The target is an iron-containing alcohol dehydrogenase from Bacillota.

Target sequence: ARANLMWCSSNAINGLLKKGAEVKWCVHGMEHQLSAVYDVTHGEGLAILTPVWMEYILDQKVDAFATYGINVWNIDAKKDKRTIAKEAIEKTKHFLFDELGCPRTLHEVGITDEKNFKAMAEKAVCKGSFVDLSVEDIVEIYRRAL

Starting minibinder sequence: MPDPMFAPIIRRLLRMLRRELRRMRSRGGPGSHERDELIELIVVILAYPLERADDDDEDERRHS

Structure prediction before any mutation:
């Protein structure tokens, strides 16, 4: 087990992981604000926000989510691409919530209202990301994560 | 930095991390810190195929 984690931390693997984290995904910025304002761990915040973000941008990135589903979840590539993309998001949710036991919603970690969401979204906004999201988009993602 | 050669590496990493998380559960579960770190790593790994798939459509993405 520890040997497998050591293998995952090799320079090539670390480079891959750092580049994945450095993709301009607003999700990391959104989670950073979540942890800054509330007592939510980084991993749990990412687990809550990532599926909501995927669902929110699905129609803009169907091909990317389909490729993700085929490569990561081995979904049948002969299916309709939108069906593959939706299945990929559902498999992600099952893995995070049911297999890993992560909380599903902000409510489950004690966040029950929207009062801080606008200010958090203003700091989470970035440009040149996978999908550029406005402040209003980010507020809506937080709202949907309740 | 999209690179098609990383897709098999990503799948292998995910299998290894799943196995490690299952082992933690069978031993009574990880400490919350260790589990949190593995969850973060898994989410980061899940992001990589999306970056790769998007590189050829960067301009169209911004206009969508």
């Amino acid at each position: 087990a520890r040997a497998n984690l050591m293998w995952c931390s090799s320079n090539a693997i670390n480079g891959l992981l750092k580049k994945g984290a450095e993709v301009k995904w607003c999700v990391h910025g959104m989670e950073h604000q979540l942890s800054a304002v509330y007592d939510v761990t980084h991993g749990e915040g990412l687990a809550i926000l990532t599926p909501v973000w995927m669902e929110y941008i699905l129609d803009q990135k169907v091909d990317a989510f389909a490729t993700y589903g085929i490569n990561v979840w081995n979904i049948d590539a002969k299916k309709d691409k939108r069906t593959i993309a939706k299945e990929a998001i559902e498999k992600t949710k099952h893995f995070l919530f049911d297999e890993l036991g992560c909380p599903r919603t902000l409510h489950e970690v004690g966040i029950t209202d929207e009062k801080n969401f606008k200010a958090m979204a203003e700091k989470a906004v970035c440009k040149g990301s996978f999908v550029d999201l406005s402040v209003e988009d980010i507020v809506e993602i937080y709202r949907r994560a309740l | 930095m999209p690179d098609p050669m990383f897709a098999p590496i990503i799948r292998r990493l995910l299998r290894m991390l799943r196995r490690e998380l299952r082992r933690m559960r069978s031993r009574g579960g990880p400490g919350s810190h260790e589990r949190d770190e593995l969850i973060e790593l898994i989410v980061v790994i899940l992001a990589y195929p999306l970056e790769r798939a998007d590189d050829d459509d960067e301009d169209e993405r911004r206009h969508s």

All structures and effects on binding described here come from computational prediction, not measurement.

Trial 1 swaps binder Arg12 to Trp, Leu21 to Arg and Arg61 to Trp, and is predicted to leave binding about the same. In a shifted pose, Arg21 gives up leucine's contact with target Leu100, lies against target Trp73 and Phe95, and forms a salt bridge with target Glu99. Binder Met24 and Leu38 take over at target Leu100, which may compensate. Trp12 reaches target Ile13, while Trp61 finds no partner. The starting design remains the parent, the design on which the next trial is built.

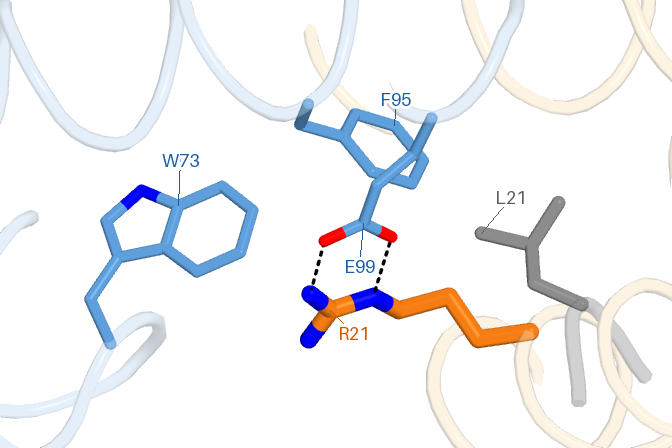
Leu21 to Arg near target Trp73, Phe95 and Glu99, with the old binder laid onto the new pose, the old side chain gray, the new one orange and target residues blue. Dashes in these pictures mark polar contacts in a single prediction; a bond that most other predictions lack is treated as absent in the text.

Trial 2, Glu40 to Asp, Leu41 to Lys and Glu51 to Met, also makes little difference to predicted binding and is not kept. The pose shifts, and Met51 extends glutamate's contact with target Val23 to Trp25 and Phe130. The shorter Asp40 only grazes target Leu46, so gains and losses may cancel. Lys41 still meets target Leu17, presumably through its hydrocarbon stem.

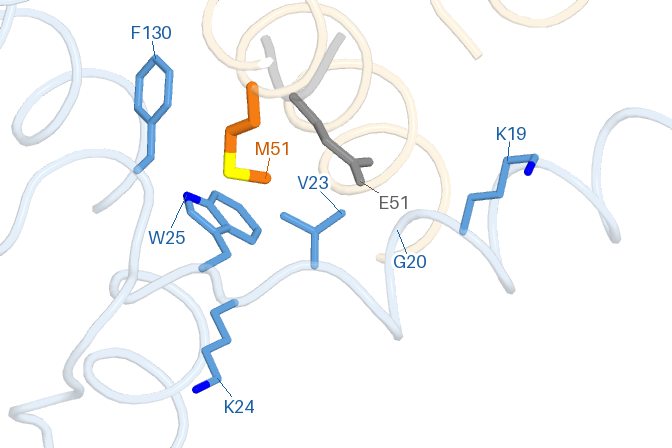
Glu51 to Met, with target Val23, Trp25 and Phe130.

In trial 3, Leu13 to Trp, Asp36 to Arg and Ile39 to Gln are predicted to impair binding, and the binder cannot be placed reliably. In the parent, Leu13 touches target Ile13, Asp36 hydrogen-bonds to target Thr41 and the Gly43 backbone, and Ile39 rests against target Gly43 and Cys102. Added bulk, reversed charge or lost hydrophobicity could each be responsible.

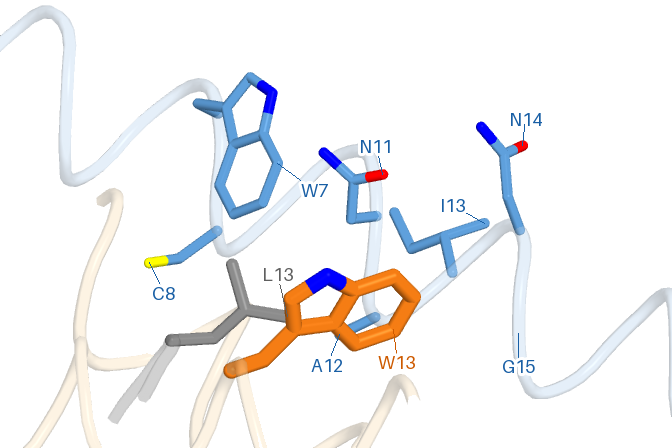
Leu13 to Trp, with target Cys8, Ala12 and Ile13.

Trial 4 combines Arg35 to Ala, Leu38 to Phe and Val44 to Ile, which are predicted to impair binding and again leave the pose uncertain. Alanine cannot make Arg35's hydrogen bond to the target Leu100 backbone. Val44 sits against target Gly20, where a larger side chain may not fit, and Leu38 had only brushed target Leu5.

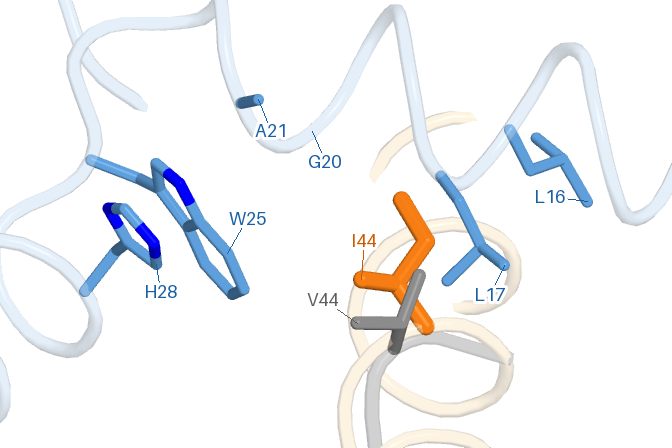
Val44 to Ile, with target Leu17, Gly20 and Trp25.

Trial 5 brings Ile9 to Phe, Ile42 to Thr and Pro49 to Met, and is predicted to improve binding greatly. Phe9 settles against target Ala12, whereas isoleucine hardly reached the target. Thr42 keeps the contact with target Phe95. Met49 adds target Tyr68 to proline's contact with Val72, and removing a proline may also steady the second helix. As the pose shifts, binder Arg18 gains target Glu99 and Leu100. The credit cannot be divided, and all three swaps enter the new parent.

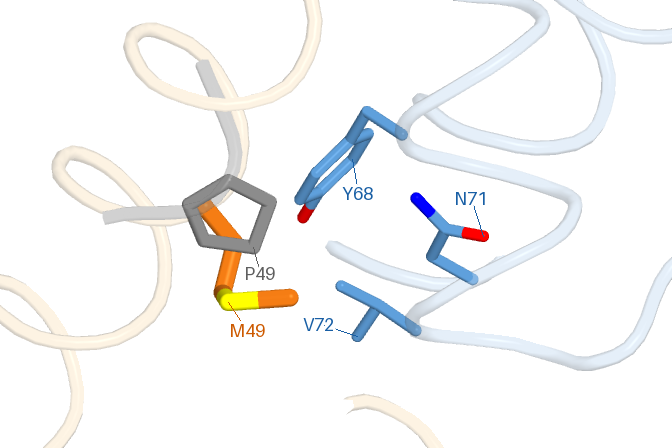
Pro49 to Met, with target Tyr68, Asn71 and Val72.

A large predicted impairment of binding comes from trial 6: Ile10 to Glu, Leu21 to Ile and Leu41 to Met. Glu10 loses isoleucine's hold on target Leu16, plausibly because a charge suits that nonpolar surface poorly. Ile21 keeps target Leu100 and adds Phe95, and Met41 moves from target Leu17 to Ile13. Binder Arg18 also loses its recently gained contacts.

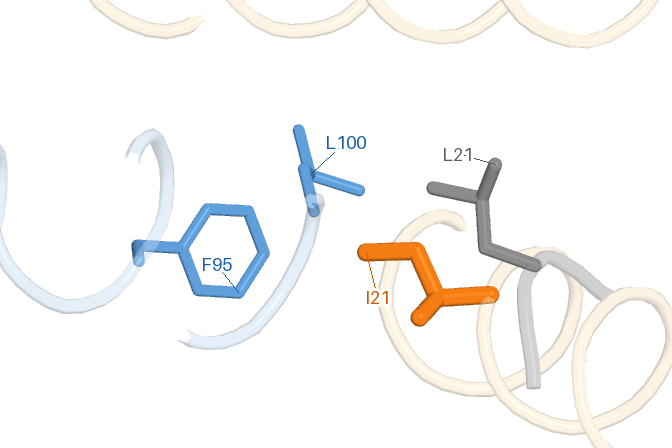
Leu21 to Ile near target Phe95 and Leu100, with the old binder laid onto the new pose.

Leu14 to Phe, Arg25 to Tyr and Ala53 to Glu make up trial 7, and are predicted to impair binding severely. Phe14 spreads from target Phe95 to Val72 and Trp73. Tyr25 replaces a hydrogen bond to the target Leu100 backbone with packing, and Glu53 leaves target Ala64 while hydrogen-bonding to Asn71. Binder Arg11 loses its bond to the backbone of that same asparagine, so the larger side chains may be displacing existing contacts.

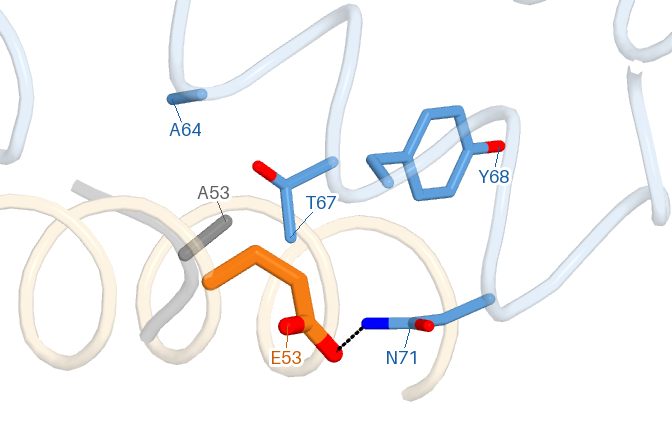
Ala53 to Glu, with target Ala64, Thr67, Tyr68 and Asn71.

With Arg18 to Thr, Arg19 to Tyr and Arg22 to Val, trial 8 is predicted to impair binding. Thr18 retains target Phe95 but loses Leu100 and the salt bridge to Glu99. Val22 cannot make arginine's hydrogen bond to the target Glu99 backbone, and position 19 has no steady partner either way. This part of the target seems to suit long side chains with hydrogen-bond donors at their tips.

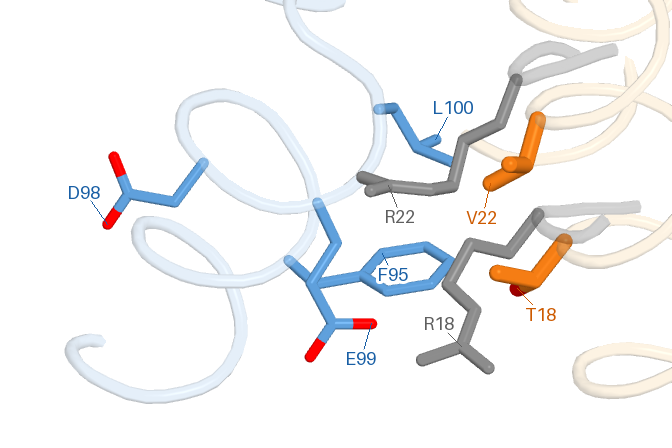
Arg18 to Thr and Arg22 to Val, with target Phe95, Glu99 and Leu100.

Trial 9 tests Arg25 to Met, Leu41 to Phe and Leu50 to Lys; predicted binding is badly impaired, and no dependable pose emerges. The parent's Leu50 nestles among target Trp53, Ala64, Phe65, Tyr68 and Phe130, and burying a charge in that aromatic pocket is a likely cause. However, Met25 also forfeits the bond to the target Leu100 backbone, and Phe41 adds bulk beside target Leu17.

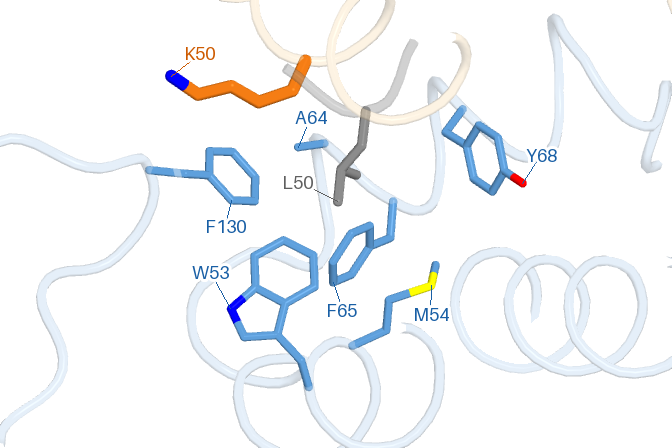
Leu50 to Lys, with target Trp53, Ala64, Phe65, Tyr68 and Phe130.

Trial 10, Leu13 to Tyr, Arg19 to Ile and Glu51 to Ser, is predicted to impair binding sharply. The swapped positions' contacts do not explain why: Tyr13 still meets target Ile13, position 19 stays free, and position 51 still skims target Val23 and Phe130. Elsewhere, binder Arg18 loses target Leu100 and binder Thr42 loses target Phe95.

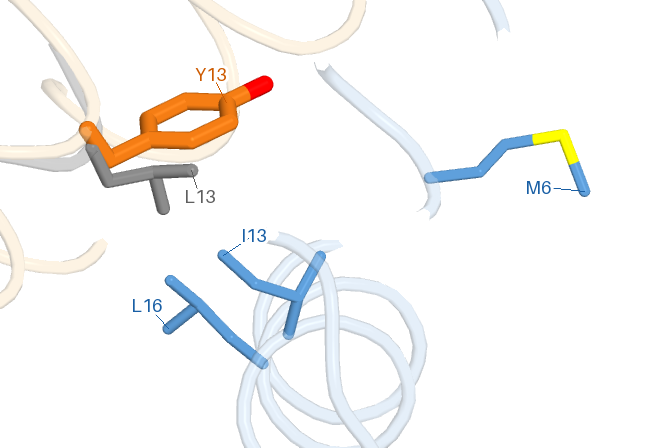
Leu13 to Tyr, with target Met6, Ile13 and Leu16.

In trial 11, Ala7 to Leu, Arg25 to Leu and Asp57 to Val are predicted to improve binding. Leu7 keeps alanine's contact with target Asn71, Leu25 gives up the bond to the target Leu100 backbone, and Val57 sheds hydrogen bonds to target Ala64 and Thr67 while staying beside Asp63. Removing a negative charge next to that aspartate may relieve repulsion. Binder Arg11 also gains hydrogen bonds to target Asn74 and the Ile70 backbone. This design becomes the parent.

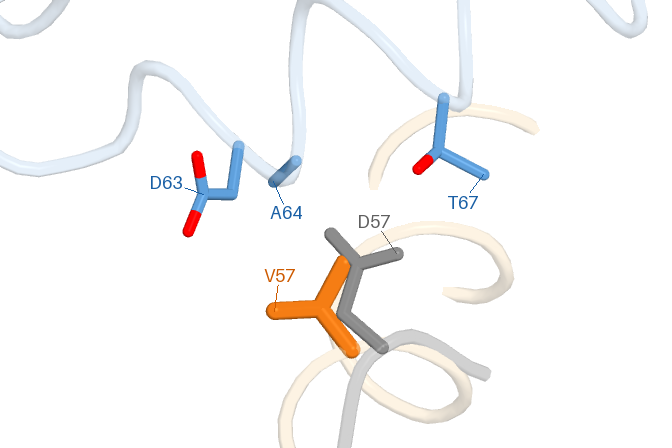
Asp57 to Val, with target Asp63, Ala64 and Thr67.

Predicted binding holds roughly steady in trial 12, with Leu41 to Gln, Glu51 to Gln and Glu60 to Arg, so the parent stays. Gln41 loses target Ile13 but keeps Leu17, Gln51 keeps target Val23, and Arg60 only approaches target Thr67. As with lysine earlier, position 41 appears to accept a polar tip.

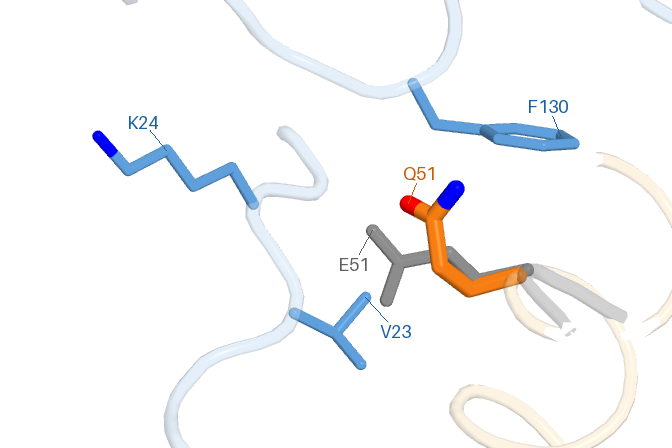
Glu51 to Gln, with target Val23, Lys24 and Phe130.

Trial 13 swaps Arg11 to Lys, Glu20 to Arg and Asp36 to Asn, with no clear change in predicted binding, and is not kept. Lys11 preserves bonds to target Asn74 and the Asn71 backbone but drops Ile70. Arg20 leaves target Ala1 and Leu5. Asn36 holds target Thr41 and the Gly43 backbone while losing His42 and Glu44. The surviving hydrogen bonds may be enough.

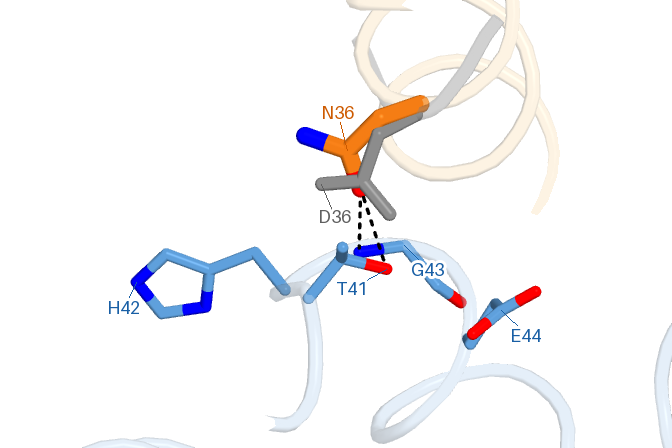
Asp36 to Asn, with target Thr41, His42, Gly43 and Glu44.

Phe9 to Leu, Ala47 to Leu and Met49 to Trp, in trial 14, are predicted to impair binding heavily. Leu9 no longer reaches target Ala12, and Trp49 keeps target Val72 but loses Tyr68. Leu47 adds target Trp53 to Trp25, yet binder Leu41, Val43 and Val44 all lose contacts, as though extra bulk were lifting the second helix.

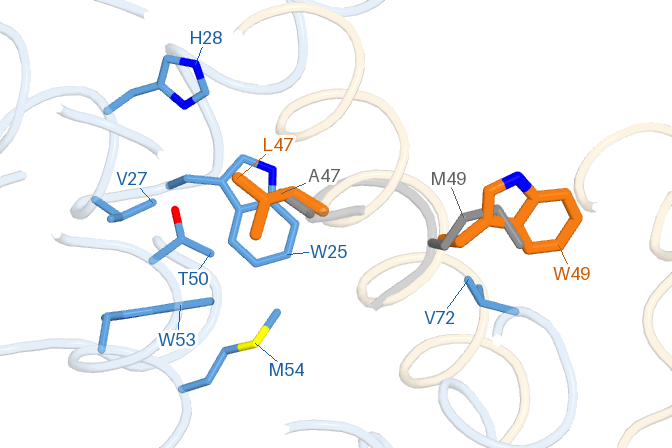
Ala47 to Leu and Met49 to Trp, with target Trp25, Trp53 and Val72.

Trial 15, Pro2 to Met, Asp36 to Asn and Glu51 to Gln, leaves predicted binding essentially unchanged and is also set aside. Position 2 stays clear of the target, and Gln51 still touches target Val23. Asn36 bonds to target Thr41 and the His42 and Gly43 backbone, again suggesting that hydrogen bonding matters more here than negative charge.

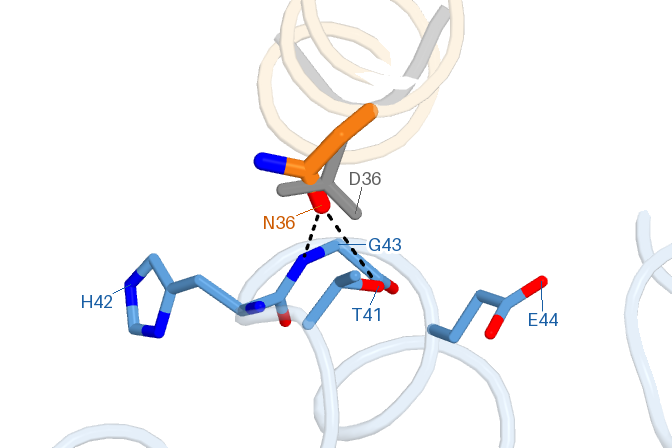
Asp36 to Asn, with target Thr41 through Glu44.

For trial 16, Leu25 to Val, Ala53 to Val and Asp54 to Gly, the prediction is greatly impaired binding. Val25 makes contact with target Leu100, but Val53 loses target Tyr68, keeping Thr67. Gly54 gives up the salt bridge to target Lys61 and most of the contact with Ala64 and Phe130. Glycine may also loosen the helix close to binder Leu50.

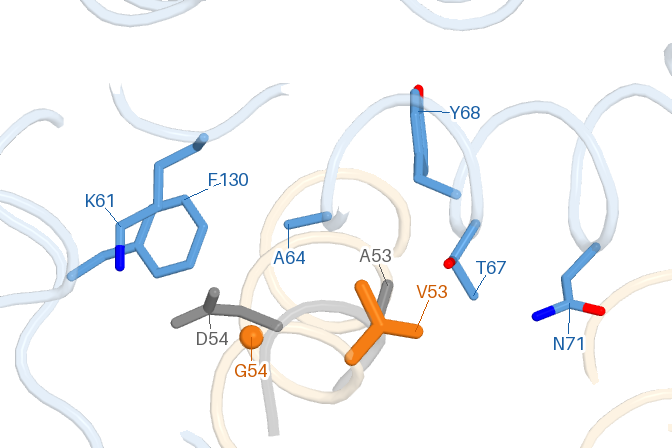
Asp54 to Gly and Ala53 to Val, with target Lys61, Thr67, Tyr68 and Phe130.

Trial 17 introduces Leu13 to Met, Leu17 to Pro and Ala53 to Tyr, and is predicted to impair binding markedly. Met13 moves from the edge of target Leu16 to Leu5 and Phe95, and Tyr53 adds target Asn71 to Thr67 and Tyr68. Binder Leu7 loses target Asn71, and binder Arg11 loses its bonds to target Ile70 and Asn74. Position 17 has no steady target contact, but proline could distort the first helix.

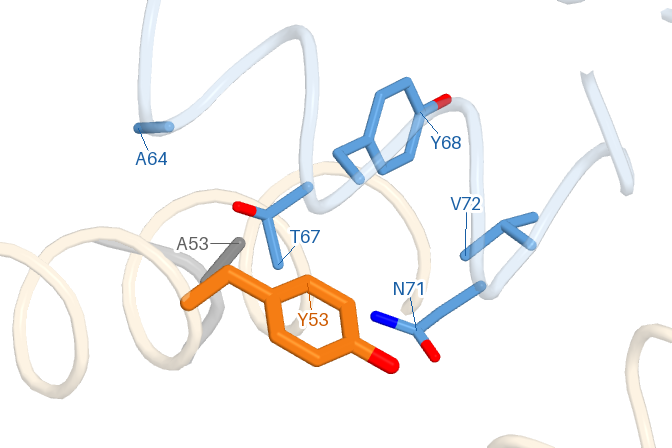
Ala53 to Tyr, with target Thr67, Tyr68 and Asn71.

The best design is that of trial 11, carrying Ala7 to Leu, Ile9 to Phe, Arg25 to Leu, Ile42 to Thr, Pro49 to Met and Asp57 to Val. It is predicted to bind far better than the start, with a confidently modelled interface.

Final sequence: MPDPMFLPFIRRLLRMLRRELRRMLSRGGPGSHERDELIELTVVILAYMLERADDDVEDERRHS

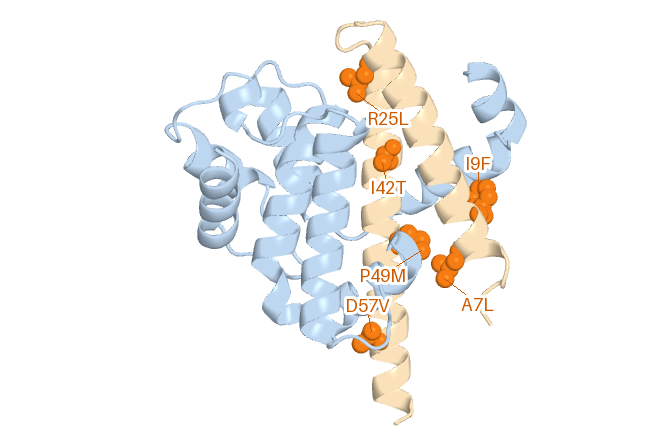
The final complex, with the target pale blue, the binder pale orange and side chains that differ from the start as orange spheres.

The predictions favor two helices with closely fitted nonpolar side chains, though every trial changes several positions, so single-residue preferences are inferences. Binder Leu50 fills the target's aromatic pocket, Met49 covers target Tyr68 and Val72, and Phe9 and Ile10 meet target Ala12 and Leu16. Small residues seem best at binder positions 47 and 53, against target Trp25 and Tyr68 respectively.

Among polar contacts, the predictions favor Arg18 and Arg22 at target Glu99, Asp54 at target Lys61, arginine or lysine at position 11 for target Asn71 and Asn74, and aspartate or asparagine at position 36 for target Thr41 and the nearby backbone. A neutral residue may suit position 57, beside target Asp63, while positions 41 and 51 accept some polar and some nonpolar side chains. They argue against charge at positions 10 and 50, aromatic bulk at 13, larger residues at 47 and 53, and proline or glycine swapped into the helices.